Side-chain substitutions in a nanobody designed against the RPGRIP1 C2 domain

Target, the C2 domain of human X-linked retinitis pigmentosa GTPase regulator-interacting protein 1 (RPGRIP1): GGRKAQEEEFRSESWEPQNELWIEITKCCGLRSRWLGTQPSPYAVYRFFTFSDHDTAIIPASNNPYFRDQARFPVLVTSDLDHYLRREALSIHVFDDEDLEPGSYLGRARVPLLPLAKNESIKGDF

Starting binder, a nanobody of 124 residues: QVQLVETGGGLVQPGGSLRLSCTASGFTFSLRSLNWVRQAPGKGLEWLSGITGSGGRTSYADSVKGRFTISRDNAKNTLYLQMNSLQPDDTAVYFCARIRPTPASISQYYVKYWGQGTQVTVSS

Predicted structure:
């Protein structure tokens, strides 16, 4: 197996009169391929609320990818959304396109979403 | 725009062979892993094989291991599936596909892009 070290930057914001959440996956650090002497080709995947899964571009041959991936999620403020934000975390997995083994990943982060239920943004390393 | 176009299907007798091709556009072919999947009548999708962008690593489902061979020619932006010892149970529409793990269960796959498919029928 490989060693895992990662740093993922996450950011969100919303607008009036229609709420829109933005999620940015900026970068990871310290990713390691399962195969000695090689670099992984990482990409990140997450699912937010009821939207389809989102994945970043694949960054070929990099231990410290700069994804700078932005996605927008237009939402209505409903009890379902509020309940989701208060109870769930965003799980972000980083996979290696050079690794065909099912269930393997380079790294994982969980981002509690509660600040968004309080109309606050989230930014940081997770 | 990503496009994947499968060709090479047809009618073949049990024990026969076919070679499927998939031409690709809209992405840098050599940087992407690719896969073959199939769908038999009345059944869900079945993953068959995958190959890394460079072609250096391959993987196969147990149902086709030893009979099917995945390969790619990055100069021609073409993915291949050589199918030998075909049996009636191999009858299906075959797709080349870009897949990825799902966030809910990372051991399961989601088909991100696929073509219209090519029909393979194995029958006497």
């Amino acid at each position: 197996g490989g060693r895992k070290a990662q740093e993922e930057e996450f950011r969100s914001e919303s607008w009036e009169p229609q709420n829109e959440l933005w999620i940015e996956i900026t970068k990871c650090c310290g990713l390691r391929s399962r195969w000695l002497g090689t670099q992984p080709s990482p990409y990140a995947v997450y699912r937010f609320f009821t939207f389809s899964d989102h994945d970043t571009a694949i960054i070929p041959a990099s231990n410290n990818p700069y994804f700078r991936d932005q996605a927008r999620f237009p939402v209505l403020v409903t009890s379902d959304l509020d309940h989701y934000l208060r109870r769930e975390a965003l799980s972000i997995h980083v996979f290696d396109d050079e690794d065909l083994e099912p269930g393997s990943y380079l790294g994982r982060a969980r981002v509690p979403l509660l600040p968004l239920a309080k109309n606050e943004s989230i930014k940081g390393d997770f | 725009q990503v496009q994947l176009v499968e060709t090479g299907g047809g009618l073949v007798q049990p024990g026969g062979s076919l070679r499927l091709s998939c031409t690709a556009s809209g992405f840098t072919f050599s940087l992407r892993s690719l896969n073959w999947v199939r769908q038999a009548p009345g059944k869900g999708l079945e993953w068959l094989s995958g190959i890394t962008g460079s072609g250096g690593r391959t993987s196969y489902a147990d149902s086709v291991k030893g009979r099917f061979t995945i390969s790619r020619d990055n100069a021609k932006n073409t993915l291949y599936l050589q199918m030998n010892s075909l049996q009636p149970d191999d009858t299906a529409v075959y797709f080349c596909a870009r897949i990825r793990p799902t966030p809910a269960s990372i051991s399961q796959y989601y088909v991100k892009y696929w073509g219209q498919g090519t029909q393979v029928t194995v029958s006497s």

The target site combines strand residues Tyr43, Val45, His93 and Phe95 with loops bearing the acidic Asp53, Asp55, Asp97 and Glu98. Of the binder's three recognition loops, CDR1 meets target Ile58, Pro60 and Asp97, CDR2 meets Trp35, Glu98 and Leu100, and CDR3 covers the strands and reaches Asp53 and Asp55. Numbering is sequential along each chain and follows no antibody scheme.

All structures and effects described here come from computation, with no experimental measurement. Each trial modifies the template, meaning the best design so far, and is compared with it.

Trial 1 combines Thr52→Val with Ile106→Lys, and the predicted effect is neutral, so the template stays. In CDR2, valine rests against target Glu98 and Leu100 as threonine does. In CDR3, lysine gives up isoleucine's packing with target His93, Phe95 and Tyr105 but keeps the backbone hydrogen bond to Gly103. Binder Pro103 picks up target His93, which may compensate.

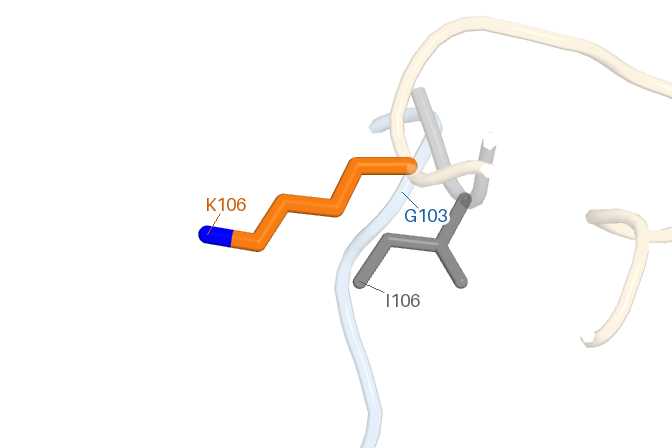
Ile106→Lys beside target Gly103, with the old binder laid onto the new pose, the old side chain in gray, the new one in orange and the target in blue. Only one of the repeated predictions is pictured each time, with dashes for its possible hydrogen bonds; some don't hold up in repeat predictions, and the text doesn't count them.

Trial 2 makes Pro103→Ala in CDR3, and the modelled interaction gets much stronger. Proline lies against target Val45, Tyr46, Arg47 and Asp53. Alanine keeps Tyr46 and Arg47 and forms a hydrogen bond from its backbone to Asp53. Proline has no amide hydrogen to donate, so freeing that group plausibly explains the gain, even though binder Arg100 loses its salt bridge to the same aspartate. This design becomes the template.

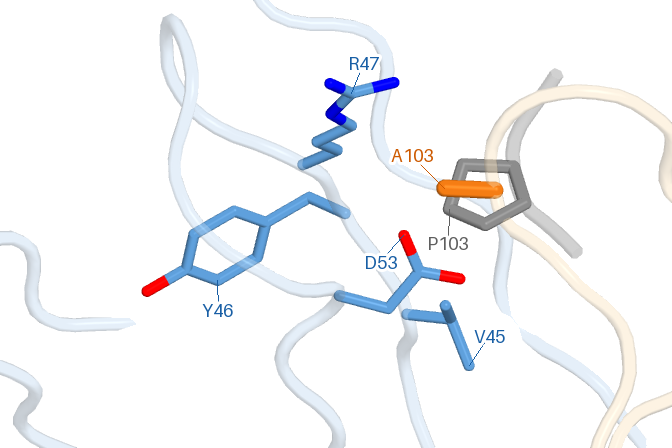
Pro103→Ala with target Val45, Tyr46, Arg47 and Asp53.

In trial 3, Arg57→Lys in CDR2 has a negative predicted effect and is discarded. Both side chains lie against target Trp35, but only arginine forms a salt bridge with Glu98. Positive charge alone seems insufficient, perhaps because it takes arginine's longer reach and flat guanidinium group to serve both partners.

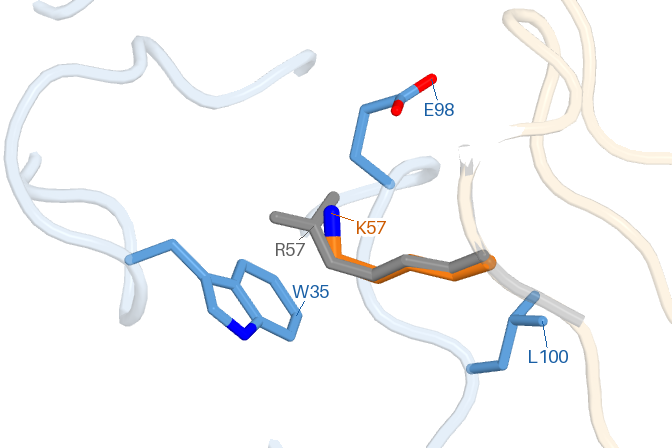
Arg57→Lys with target Trp35, Glu98 and Leu100.

Trial 4 pairs Ser33→Glu with Arg57→Ile, and the modelled interaction gets much weaker. The binder cannot be placed reliably, so only the old contacts offer clues. Glutamate would bring a like charge toward target Asp97, serine's hydrogen-bond partner, and isoleucine cannot form a salt bridge with target Glu98. Either could be responsible, and neither is kept.

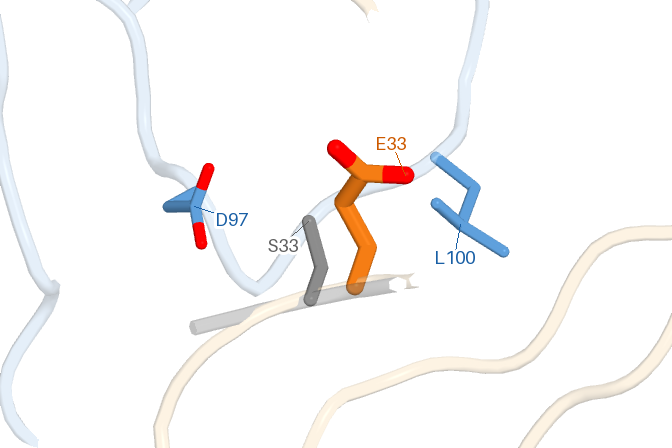
Ser33→Glu with target Asp97 and Leu100.

With Gly50→Met and Thr58→Phe, both in CDR2, the predicted effect of trial 5 is negative. Methionine makes fuller contact with target Leu100, while phenylalanine stays as peripheral as threonine. Binder Ser59 loses its own contact with that leucine, and binder Ile106 loses its backbone bond to target Gly103. The added bulk may shift the binder, and the template is unchanged.

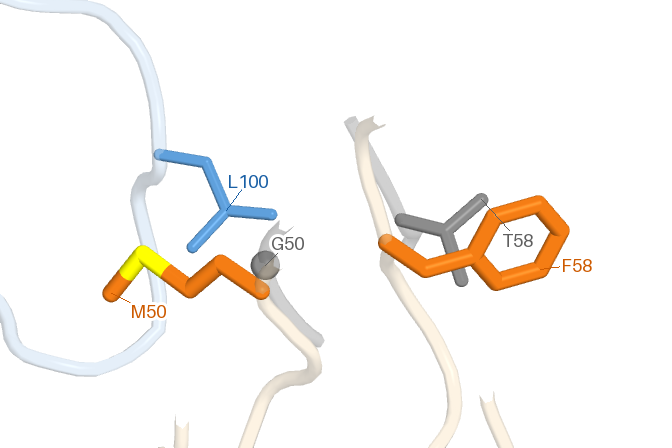
Gly50→Met and Thr58→Phe with target Leu100.

Trial 6 introduces Arg57→Tyr and Ser107→Ile, with a strongly negative predicted effect. Tyrosine settles on target Leu100, leaving behind arginine's contacts with Trp35 and Glu98. Binder position 107 only grazes target Pro102 and Gly103 with either side chain, so the loss of arginine is the likelier cause, although the trial does not separate them. Both are dropped.

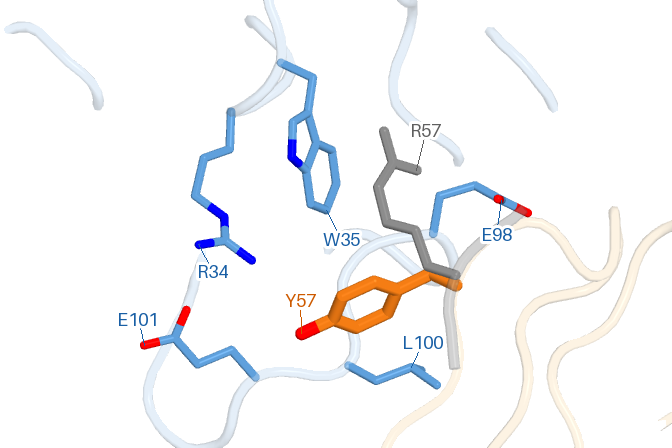
Arg57→Tyr with target Arg34, Trp35, Glu98, Leu100 and Glu101.

Pro101→Arg and Tyr109→Phe, both in CDR3, make the modelled interaction weaker in trial 7 and are not retained. Arginine keeps proline's contact with target Phe95 and hydrogen-bonds to Tyr43 and the Leu100 backbone. Binder position 109 has no stable partner before or after. Other CDR3 residues lose packing against target Arg47, Asp55 and Phe95, suggesting that the loop fits less well despite its new bonds.

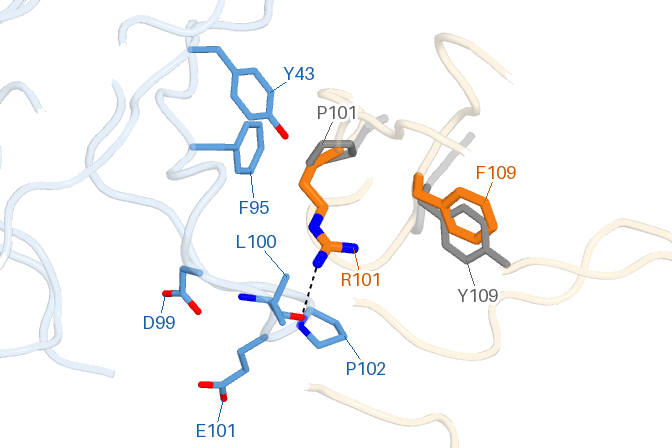
Pro101→Arg and Tyr109→Phe with target Tyr43, Phe95 and Asp99 to Pro102.

Trial 8 alters CDR1 with Arg32→Asn and Ser33→Thr, leaving the modelled interaction about the same and the template in place. Asparagine largely withdraws from target Ile58, while threonine preserves serine's hydrogen bonding to Asp97 and also reaches its backbone. The conserved hydroxyl group may be why the pair is tolerated.

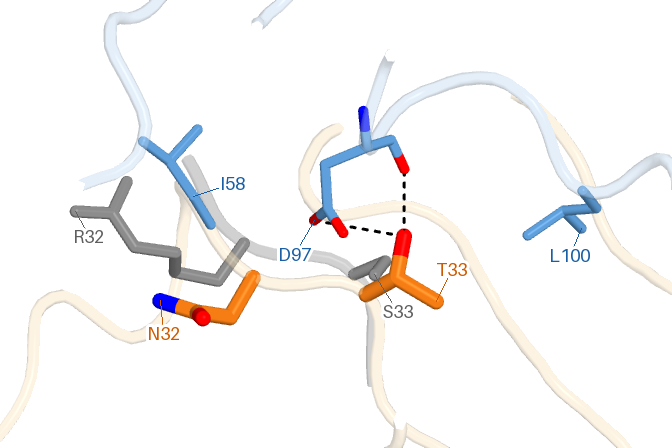
Arg32→Asn and Ser33→Thr with target Ile58, Asp97 and Leu100.

In trial 9, Leu31→Glu accompanies Pro101→Arg, and the predicted effect is negligible. Glutamate takes over leucine's contact with target Pro60. Arginine again bonds to target Tyr43 and the Leu100 backbone, this time without packing losses elsewhere. The extra hydrogen bonds bring no net benefit, and the pair is not adopted.

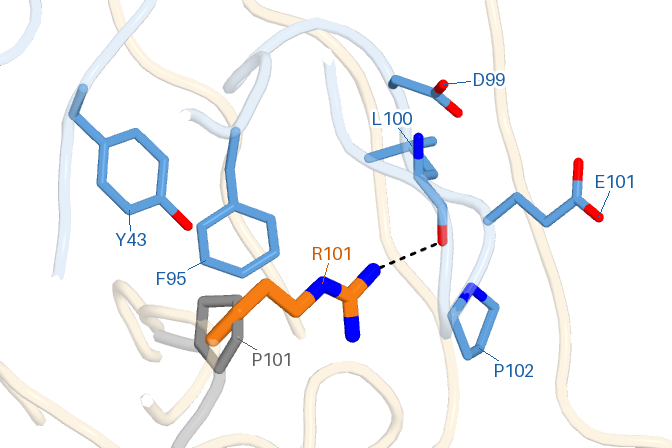
Pro101→Arg with target Tyr43, Phe95 and Asp99 to Pro102.

Trial 10 makes Leu31→Glu alone, and its slightly positive predicted effect carries it into the template. Either side chain at this CDR1 position rests on target Pro60, so the contacts do not explain the gain. Comparison with trial 9 suggests that arginine at binder position 101 has a small cost.

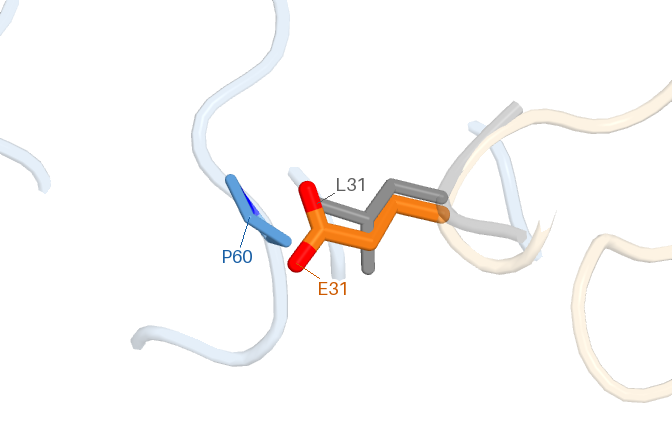
Leu31→Glu with target Pro60.

Ser107→His, in trial 11, leaves the modelled interaction essentially unchanged and is not kept. Histidine sits against target Gly103, which serine only brushes, while binder Arg100 loses packing with target Asp55. These small changes in CDR3 may cancel.

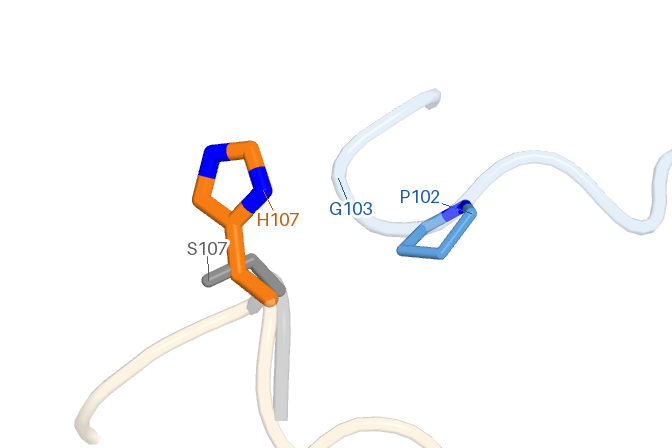
Ser107→His with target Pro102 and Gly103.

Trial 12 combines Arg57→Leu and Pro101→Ile, and the predicted effect is strongly negative. No dependable arrangement of the complex emerges. Leucine cannot reproduce arginine's polar bonds to target Glu98, and isoleucine may disturb the loop shape that holds proline against target Tyr43 and Phe95. Their shares of the loss are unknown, and the template stands.

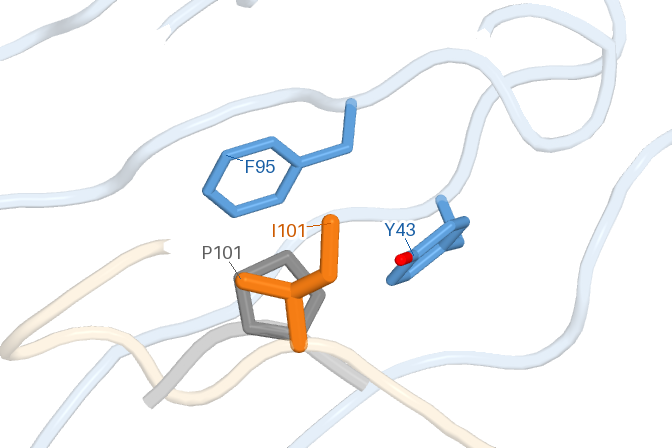
Pro101→Ile with target Tyr43 and Phe95.

With Leu34→Met and Tyr110→Arg in trial 13, the modelled interaction gets slightly stronger, and both enter the template. Tyrosine in CDR3 hardly reaches target Asp53 and Asp55, whereas arginine forms salt bridges with them. Binder position 34 in CDR1 makes no persistent target contact in either form. Charge pairing is thus the likelier source of the gain, though it is not tested alone.

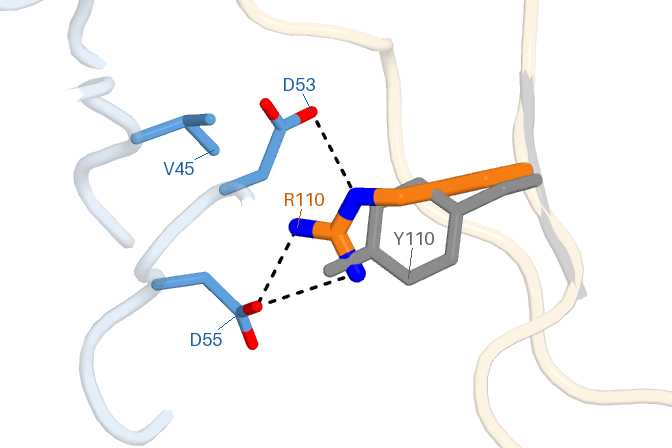
Tyr110→Arg with target Val45, Asp53 and Asp55.

Trial 14 joins Arg32→Asn to Ile106→Pro, with a slightly positive predicted effect, and both are carried forward. Asparagine again loosens contact with target Ile58. Proline loses target Tyr105 but retains His93, Phe95 and the backbone bond to Gly103. No added contact accounts for the improvement. Proline might stiffen CDR3 in a suitable shape, but neither substitution can be credited separately.

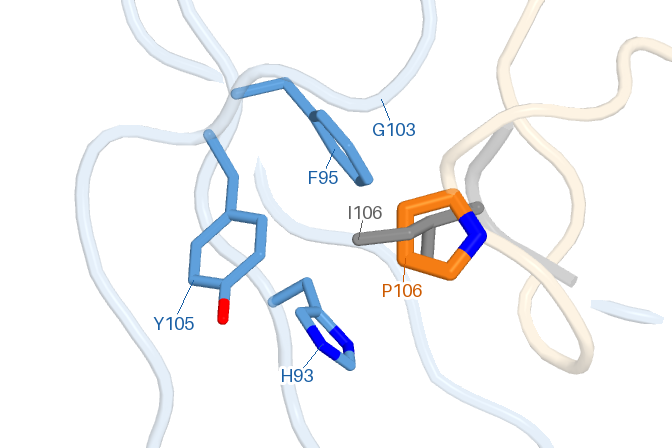
Ile106→Pro with target His93, Phe95, Gly103 and Tyr105.

In trial 15, Pro101→Lys makes the modelled interaction weaker and is rejected. Lysine stays on target Phe95 and hydrogen-bonds to Tyr43, Asp99, Glu101 and Ser104. However, binder Ala103 loses target Arg47, and binder Pro106 loses target His93. As with arginine here, new polar bonds seem not to repay the loss of proline's compact, rigid ring.

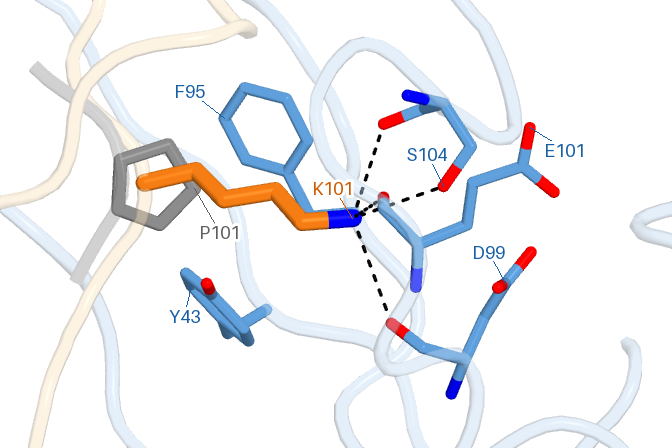
Pro101→Lys with target Tyr43, Phe95, Asp99, Glu101 and Ser104.

Trial 16 makes Ile51→Leu together with the reversal Pro106→Ile, and the predicted effect is neutral. Binder position 51 remains at the fringe of target Leu100. Isoleucine at 106 recovers target Tyr105 without evident benefit, suggesting that this contact matters little. The template is unchanged.

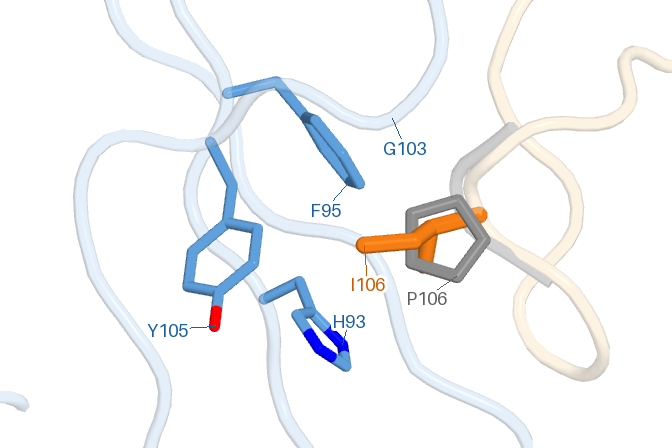
Pro106→Ile with target His93, Phe95, Gly103 and Tyr105.

For Arg57→Val with Pro106→Ala, in trial 17, the predicted effect is negative, and neither is kept. Valine touches target Leu100 in place of Trp35 and Glu98. Alanine keeps target Phe95 and the Gly103 bond but loses His93. Both may contribute, and the missing salt bridge echoes the earlier replacements of binder Arg57.

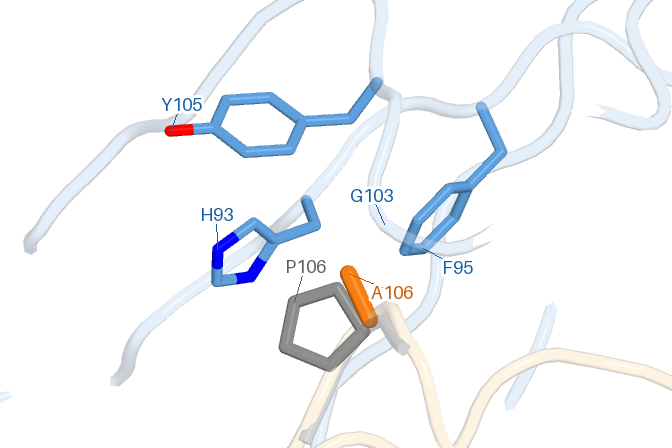
Pro106→Ala with target His93, Phe95, Gly103 and Tyr105.

The best design overall is the template from trial 14: QVQLVETGGGLVQPGGSLRLSCTASGFTFSENSMNWVRQAPGKGLEWLSGITGSGGRTSYADSVKGRFTISRDNAKNTLYLQMNSLQPDDTAVYFCARIRPTAASPSQYRVKYWGQGTQVTVSS

It carries Leu31→Glu, Arg32→Asn, Leu34→Met, Pro103→Ala, Ile106→Pro and Tyr110→Arg. Its interface is predicted with confidence, and its modelled interaction is much stronger than that of the starting binder, with Pro103→Ala providing the largest step.

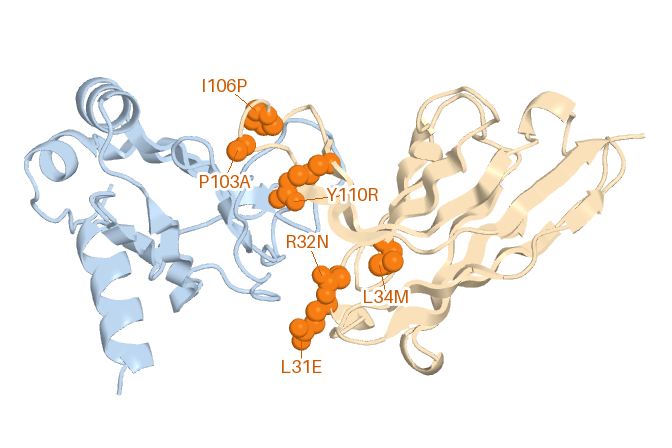
The whole final complex, with the target in pale blue, the binder in pale orange and side chains that differ from the start as orange spheres.

Against this target, the predictions favor a binder that offers positive charges and hydrogen-bond donors to the acidic loops and nonpolar side chains to the strands. In CDR1 and CDR2, this means a small hydroxyl residue at 33 for target Asp97 and arginine at 57 for target Trp35 and Glu98. In CDR3, it means alanine at 103, whose backbone can bond to target Asp53, with binder Arg100, Arg110 and Lys112 around target Asp53 and Asp55. Proline at 101 suits target Tyr43 and Phe95. Binder position 106 is more tolerant, with proline or isoleucine covering target His93 and Phe95 while the backbone bonds to Gly103.

The predictions disfavor replacing binder Arg57, even with lysine, and exchanging binder Pro101 for a long basic residue. On the less certain evidence of paired substitutions, they also disfavor an acid at binder position 33 and added bulk at 50 and 58. New contacts appear to help little when they displace those that already seat the loops.